The target is a bacterial protein containing a helix-turn-helix domain. Its binding site spans several helices and their neighbouring loops, where arginines lie among hydrophobic side chains.

Target sequence: MGHPLAAPRMATVSPSDPSATPLAPQQAAALQRALRYVDEHLSRPLRVTELAQAACVSRFHLVRLFRSGTGASPLRYVRRRRIQRACQLLPSAQLPMACLAQQLGFFDQSHFVRSFRAETGCSPGQYRAGDAALLLPPDHVSHGVHP

The starting design, a helical minibinder of 94 residues: SDEEDRRMKAAYKELMKIVNAIAEIHKKNREEAMRLLLGVVKYFVREKGMDASDVLDFIQEVIPARDVYVVYMRYERAVKERREEGGEEGEEEE

Computed backbone of the complex, before any changes:
Amino acid sequence: MGHPLAAPRMATVSPSDPSATPLAPQQAAALQRALRYVDEHLSRPLRVTELAQAACVSRFHLVRLFRSGTGASPLRYVRRRRIQRACQLLPSAQLPMACLAQQLGFFDQSHFVRSFRAETGCSPGQYRAGDAALLLPPDHVSHGVHP
Amino acid sequence: SDEEDRRMKAAYKELMKIVNAIAEIHKKNREEAMRLLLGVVKYFVREKGMDASDVLDFIQEVIPARDVYVVYMRYERAVKERREEGGEEGEEEE
């Protein structure tokens, strides 16, 4: 007995979407080199050219690899990874939001908050409050209650 | 398809030629370049069928990332205003 579509995924984004078209082994290896490069340099501005160089492919081919393997453009993928890292840090973060934004490669707190909301549907503060509720019962804010 | 791939590859080549020219303008007149880049995003999305994120990724090859983010914000505002039509005012300040 299968139930209908489950609730949408919110704060978690997989680097490789299993529903994406499978890549040939050489293409998968090239994508993996670019993904590793992203993770190693996540805190600074990245360009398509340097990702393409890490993968040893042209920029056009890199864009196609990312679309096929991750469902996103290369720099959209970088933004997703930064937000995933933020989700990992926010529950235990002791840093001011502005500091966290800079450590994750965002220009400032405003840029971070907008990007976080675009990727997760909520603000970083709302996300942290939800994780903090593991220690306390949460209030569901999905009902439109907010300041 | 192979046909769509050829068209998209040509569109990327055209995009980079234009963006490189605007990058020279950016060195002398940032705001003029920013206005032109907004037009570039609109053109390649509407007329060439490109995803805005792909266009912006390639703009970031030669335009500083902070300025590309400003172009993105202006593009999203323009899209929102066009859809609302009756010109209400989404008072979204940047």

Every gain or loss of binding described here, like every structure, comes from computation rather than measurement. Each variant is made from the best design so far and compared with it, and only mutations that improve on it are carried forward.

## Variant 1: Phe58→Tyr

Is Phe58→Tyr, in the binder's third helix, a neutral change as far as binding goes?

Result: No, it is predicted to be detrimental. Phe58 rests against the target's Arg59 and Val63, whereas tyrosine meets Phe60 and Val63 in a shifted pose. The binder's Glu61 also trades its hydrogen bonds to the backbone of target Val48 and Thr49 for a backbone hydrogen bond with Arg47. The added hydroxyl seems hard to fit without disturbing its neighbours.

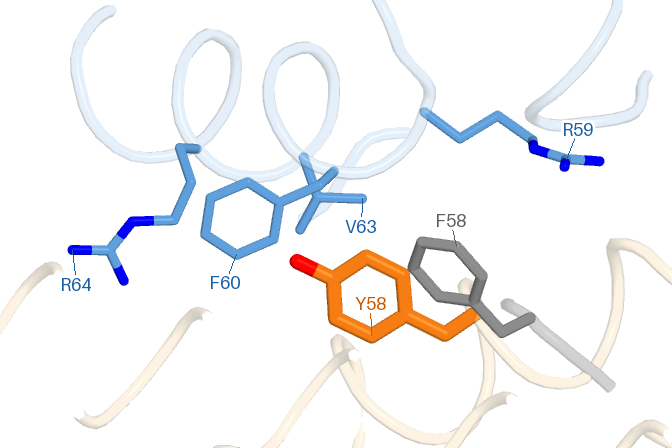
Phe58→Tyr, with the old side chain in gray, the new one in orange, and target Arg59, Phe60, Val63 and Arg64 in blue. Each close-up shows one of several predicted models, with close polar atoms joined by dashes; the description keeps to bonds found in a majority of the models.

## Variant 2: Asp57→Asn

Does the Asp57→Asn variant bind the target less well than the best design so far?

Result: Yes, far less well, by prediction. Asp57, in helix 3, touches the target's Val48 and Leu75 and hydrogen-bonds to Ser73 and the Leu75 backbone. With asparagine, the binder cannot be placed reliably. The two side chains are nearly the same size, which suggests that this spot needs the charged carboxylate, a stronger hydrogen-bond acceptor.

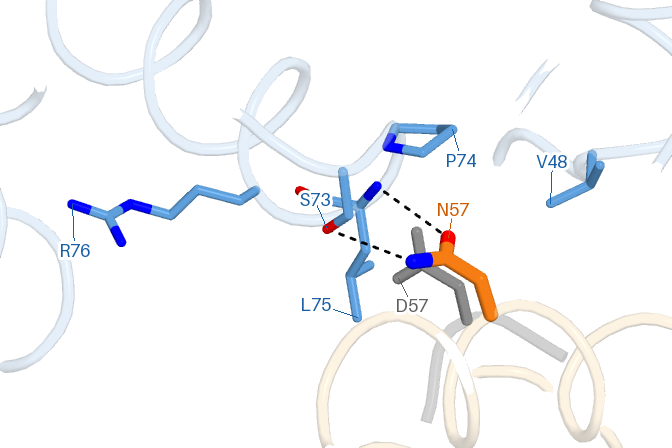
Asp57→Asn beside target Val48, Ser73, Pro74, Leu75 and Arg76.

## Variant 3: Tyr12→Phe

In choosing which designs to keep, should we expect Tyr12→Phe to bind worse than the best design so far?

Result: No, it is expected to bind better, and it is carried forward. In helix 1, Tyr12 lies against the target's Phe60, while phenylalanine reaches Arg59 as well. Removing the hydroxyl probably lets the ring settle more snugly, outweighing a lost hydrogen bond between binder Gln60 and the backbone of target Leu46.

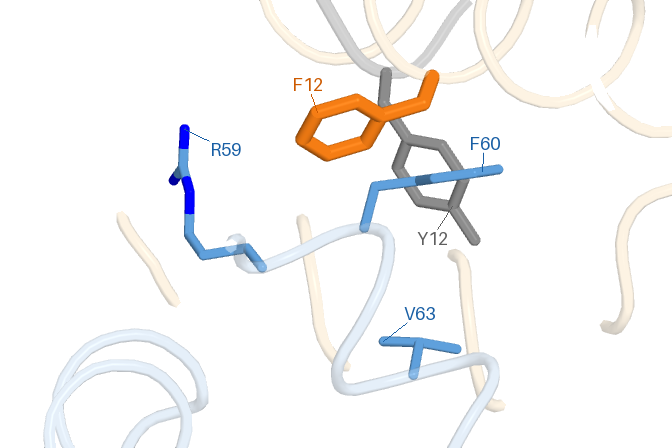
Tyr12→Phe with target Arg59, Phe60 and Val63.

## Variant 4: Tyr72→Leu

Is there any binding penalty from Tyr72→Leu?

Result: Yes, a large predicted penalty. Tyr72, in helix 4, leans on His146 near the end of the target chain, and leucine finds no lasting contact. The lost ring packing may contribute, though it hardly explains so large a drop.

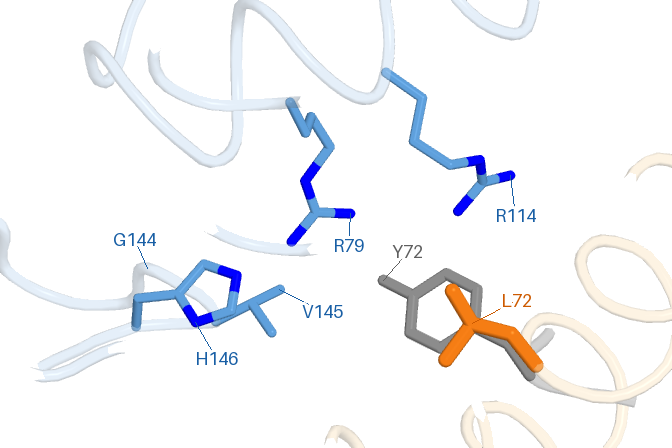
Tyr72→Leu with target Arg79, Arg114 and His146.

## Variant 5: Glu61→Gln + Arg83→Ala

What consequence does Glu61→Gln + Arg83→Ala have for binding?

Result: Predicted binding becomes much weaker. Glu61, in helix 3, hydrogen-bonds to the backbone of target Val48 and Thr49 and to the Thr49 side chain, and forms a salt bridge with Arg59. Binder Arg83, in helix 4, only grazes target Leu5. The variant has no dependable bound arrangement. Losing the glutamate's charge is the likelier cause, but neither mutation is tested alone.

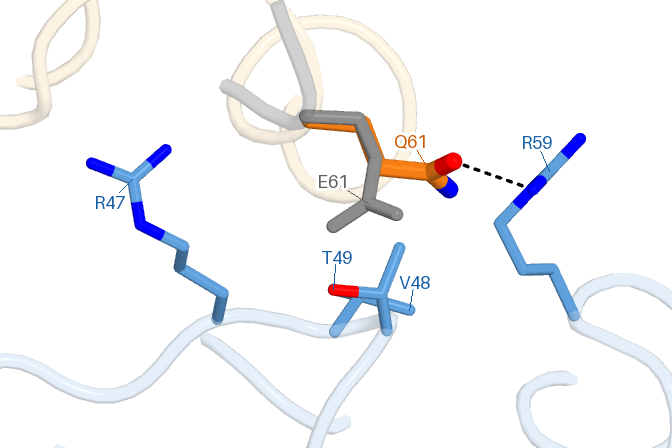
Glu61→Gln among target Arg47, Val48, Thr49 and Arg59.

## Variant 6: Phe12→Gln

Is Phe12→Gln neutral for binding?

Result: No, it is predicted to be highly detrimental. Glutamine still touches the target's Phe60 but loses Arg59. Nearby, binder Met8 comes away from Phe60, and binder Phe58 from Arg59. A flexible polar side chain apparently cannot support this cluster as the ring does.

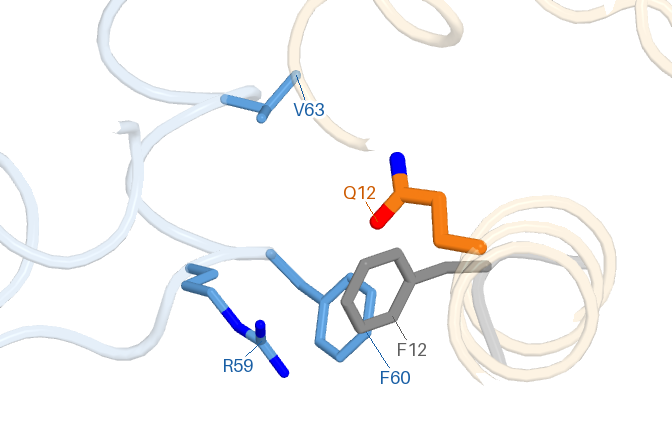
Phe12→Gln with target Arg59, Phe60 and Val63.

## Variant 7: Asp57→Ile + Ala65→Tyr

Does Asp57→Ile + Ala65→Tyr bind less well than the best design so far?

Result: Yes, its computed binding is far poorer. Isoleucine nestles against the target's Val48, Pro74 and Leu75 but cannot make the aspartate's hydrogen bonds. In helix 4, Tyr65 keeps alanine's contact with target Phe107 and adds Pro45. Extra packing, even with a new hydrogen bond from binder Ser53 to target Ser73, seems a poor substitute for Asp57, although the tyrosine may share the blame.

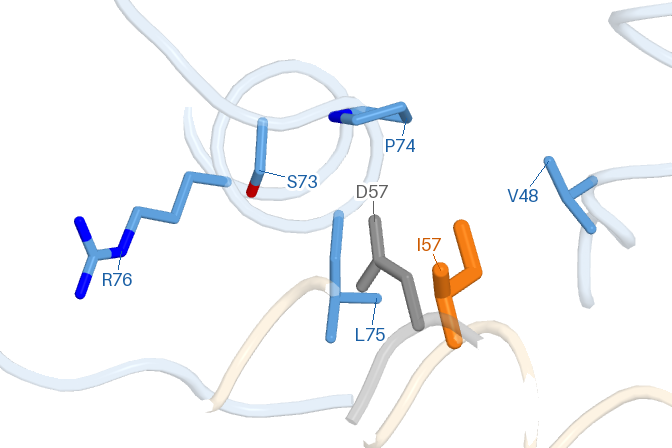
Asp57→Ile beside target Val48, Ser73, Pro74 and Leu75.

## Variant 8: Phe12→Thr

Should we expect Phe12→Thr to bind worse than the best design so far?

Result: Yes, it is predicted to be much worse. Where phenylalanine covers the target's Arg59 and Phe60, threonine only brushes Phe60 and is probably too short to fill the space. A contact gained between binder Met73 and target Arg114 does not compensate.

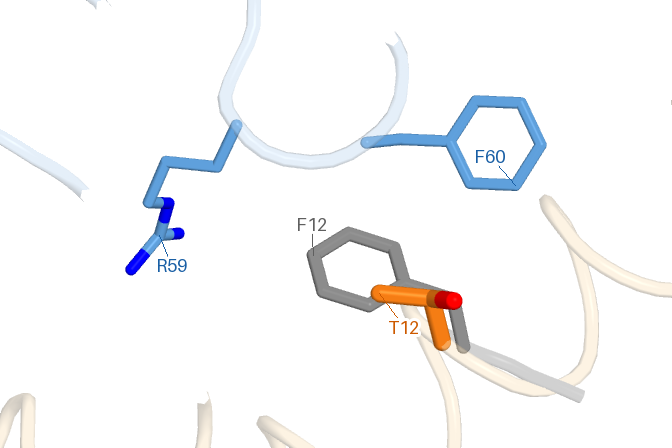
Phe12→Thr with target Arg59 and Phe60.

## Variant 9: Asp54→Trp

Does Asp54→Trp carry any binding penalty?

Result: Yes, a penalty is predicted. Asp54, in helix 3, touches the target's Val63 and forms a salt bridge with Arg67. Tryptophan lies against both but cannot pair with the charge, and binder Asp51 stops packing against Arg67. Charge appears more useful here than bulk.

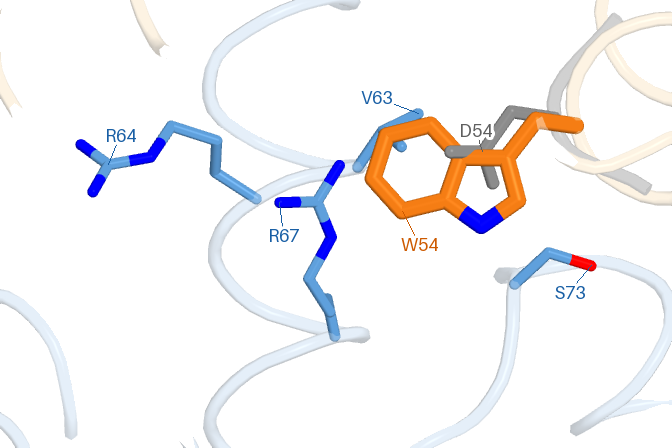
Asp54→Trp with target Val63, Arg64, Arg67 and Ser73.

## Variant 10: Asp51→Phe

What does Asp51→Phe do to binding?

Result: Modelled binding becomes stronger, and the mutation joins Phe12 in the best design so far. Asp51, in the loop before helix 3, both packs against the target's Arg67 and pairs with its charge. Phenylalanine keeps only the packing. Arginine offers a flat head and a hydrocarbon stem that suit a ring, and with binder Asp54 already supplying a salt bridge, that surface may be worth more than another acid.

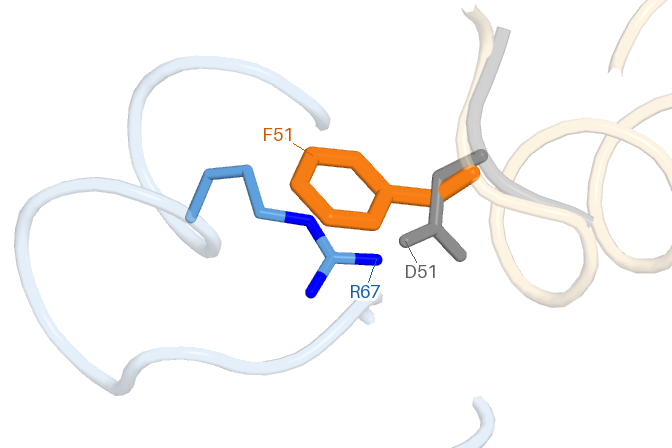
Asp51→Phe next to target Arg67.

## Variant 11: Asp57→Asn + Tyr69→Leu

Is Asp57→Asn + Tyr69→Leu a neutral change for binding?

Result: No, it is predicted to be severely detrimental. Beforehand, Asp57 bonds to the target's Ser73 and Leu75, while Tyr69, in helix 4, sits against Phe107 and His111. Afterwards, no trustworthy pose emerges. Asp57→Asn does this on its own, so we learn little about Leu69.

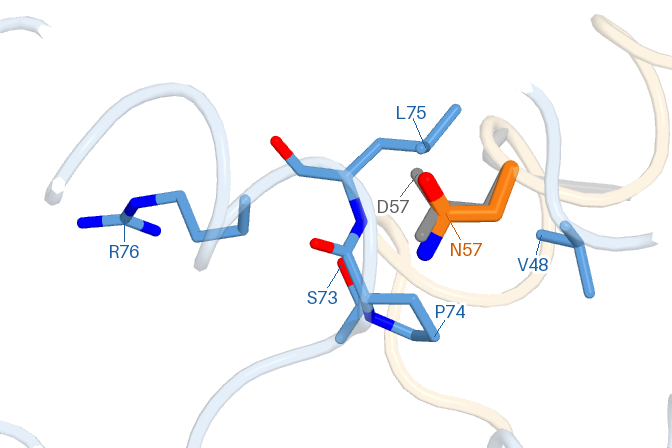
Asp57→Asn, with the variant laid onto the earlier design's pose, near target Val48, Ser73 and Leu75.

## Variant 12: Asp5→Trp

Does Asp5→Trp bind less well than the best design so far?

Result: Yes, less well in the prediction. Asp5, in helix 1, forms a salt bridge with the target's Arg64. Tryptophan replaces it with packing against Phe60 and Arg64, which apparently does not repay the loss of a polar partner.

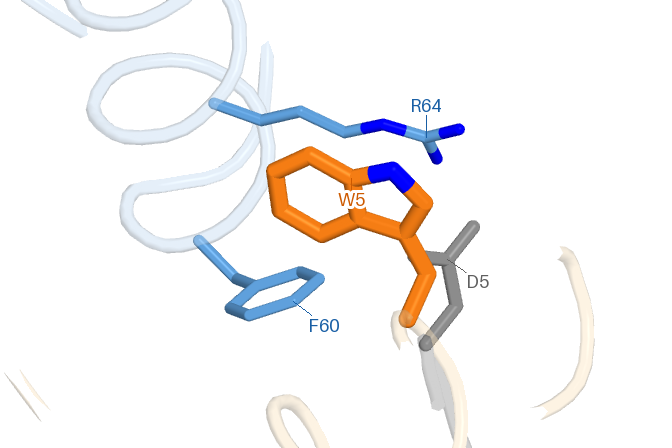
Asp5→Trp with target Phe60 and Arg64.

## Variant 13: Asp5→Thr + Gln60→Ser

Weighing what to keep, should we expect Asp5→Thr + Gln60→Ser to bind worse than the best design so far?

Result: No, predicted binding is about the same, and the pair is not kept. Threonine exchanges the salt bridge to target Arg64 for a hydrogen bond and touches Phe60. In helix 3, Gln60 rests on target Leu75, whereas serine only skims Leu75 and Arg47. Both changes may be tolerated, or their effects may cancel.

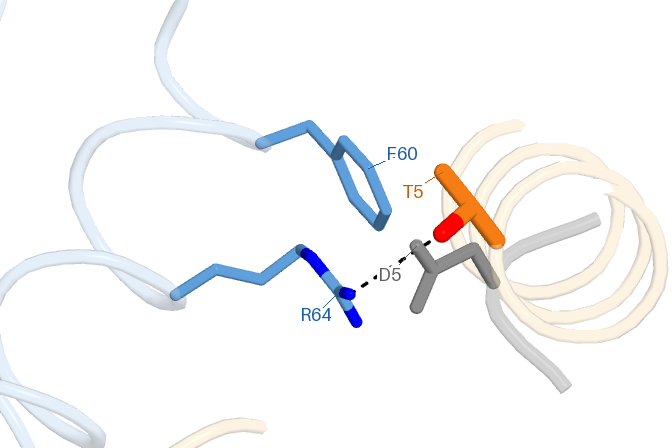
Asp5→Thr with target Phe60 and Arg64.

## Variant 14: Lys48→Pro + Phe51→Asp

Any binding penalty from Lys48→Pro + Phe51→Asp?

Result: Yes, a heavy one is predicted. Binder position 48, in helix 2, has no stable target contact with either residue. Asp51 regains its salt bridge to target Arg67 but lacks the ring's packing, and binder Asp54 loses touch with target Val63. The reversal plausibly undoes the earlier gain, and proline may add to the cost by distorting its helix.

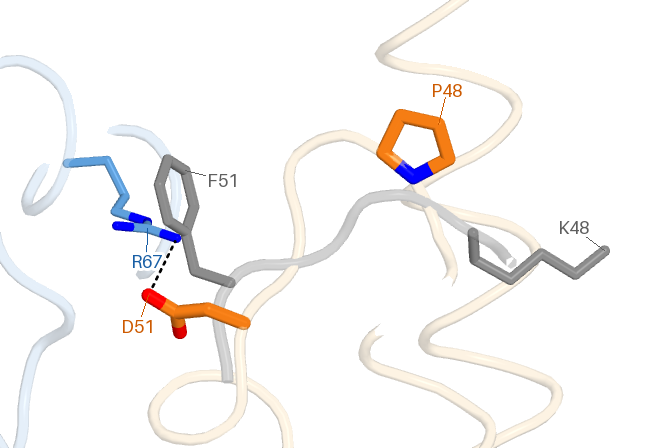
Lys48→Pro + Phe51→Asp, with target Arg67.

## Variant 15: His26→Tyr

What consequence does His26→Tyr have for binding?

Result: Essentially none is predicted, and His26 stays. Neither side chain at this helix 1 position makes sustained contact with the target, which probably explains the indifference.

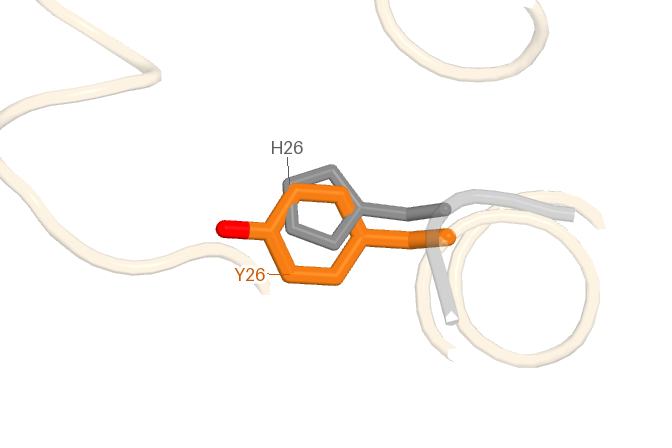
His26→Tyr, with no target residue close enough to be drawn.

## Variant 16: Tyr69→Phe

Is Tyr69→Phe neutral as far as binding goes?

Result: Yes, it is predicted to be about neutral, and Tyr69 stays. Phenylalanine preserves the contacts with target Phe107 and His111 and also reaches Arg114. The hydroxyl seems dispensable here, and the added contact brings no clear benefit.

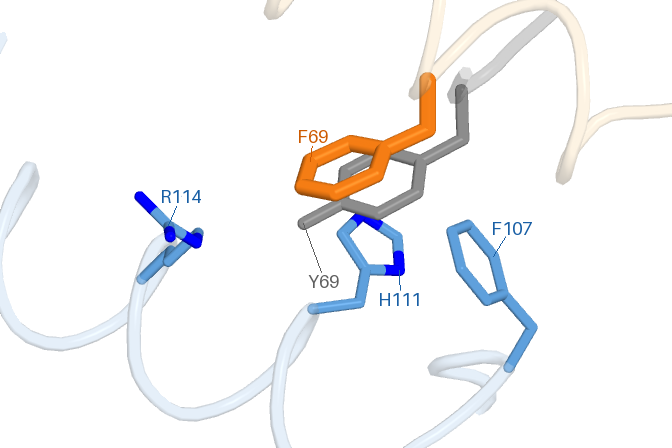
Tyr69→Phe with target Phe107, His111 and Arg114.

## Variant 17: Phe58→Leu + Ala65→Glu

Does Phe58→Leu + Ala65→Glu bind less well than the best design so far?

Result: No, it is predicted to bind better, and both mutations are kept. Leucine gives up phenylalanine's packing against target Arg59 and Val63, making only glancing contact with Val48 and Val63. Glu65 touches target Phe107, as alanine does. These contacts do not explain the gain. Another acid may suit the arginine-rich site, but neither mutation can be credited separately.

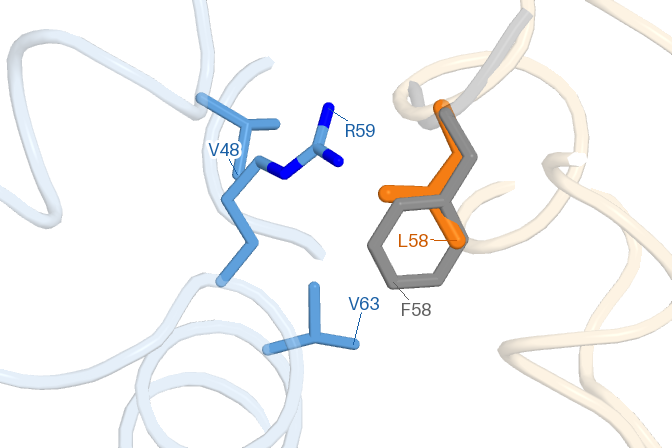
Phe58→Leu with target Val48, Arg59 and Val63.

## What this target wants

The best design overall carries Tyr12→Phe + Asp51→Phe + Phe58→Leu + Ala65→Glu. It is predicted to bind far better than the start, with a confidently modelled interface.

Final sequence: SDEEDRRMKAAFKELMKIVNAIAEIHKKNREEAMRLLLGVVKYFVREKGMFASDVLDLIQEVIPERDVYVVYMRYERAVKERREEGGEEGEEEE

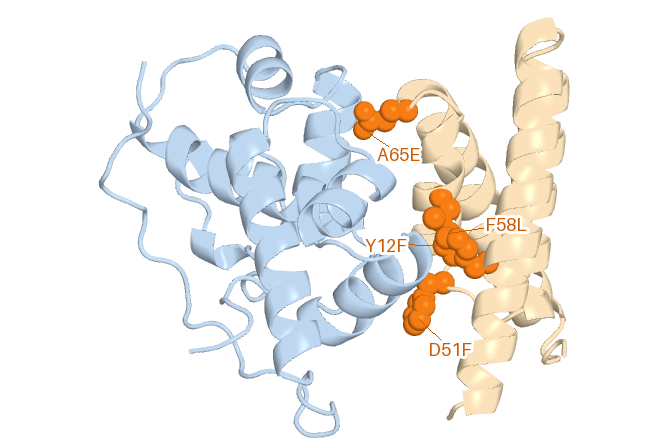
The whole final complex, with the target in pale blue, the binder in pale orange, and side chains that differ from the start as orange spheres.

The predictions favor acids along the binder's third helix: Asp54 for target Arg67, Asp57 for Ser73 and the Leu75 backbone, and Glu61 for Val48, Thr49 and Arg59. Every variant that replaces one of them fares worse, though the evidence for Glu61 comes from a double mutation.

Around these acids, they favor rings: binder Phe12 against target Arg59 and Phe60, binder Phe51 against Arg67, and either tyrosine or phenylalanine at binder position 69 against Phe107 and His111. Binder position 5 appears to suit a small polar partner for target Arg64, while binder Leu58 and Glu65 are supported only as a pair.

The predictions argue against polar replacements for the binder's Phe12, tryptophan at its positions 5 or 54, tyrosine at 58 and leucine at 72. More contact is not always better on this target: even around its Arg67, exchanging an acid for a ring improves predicted binding at one position and weakens it at another.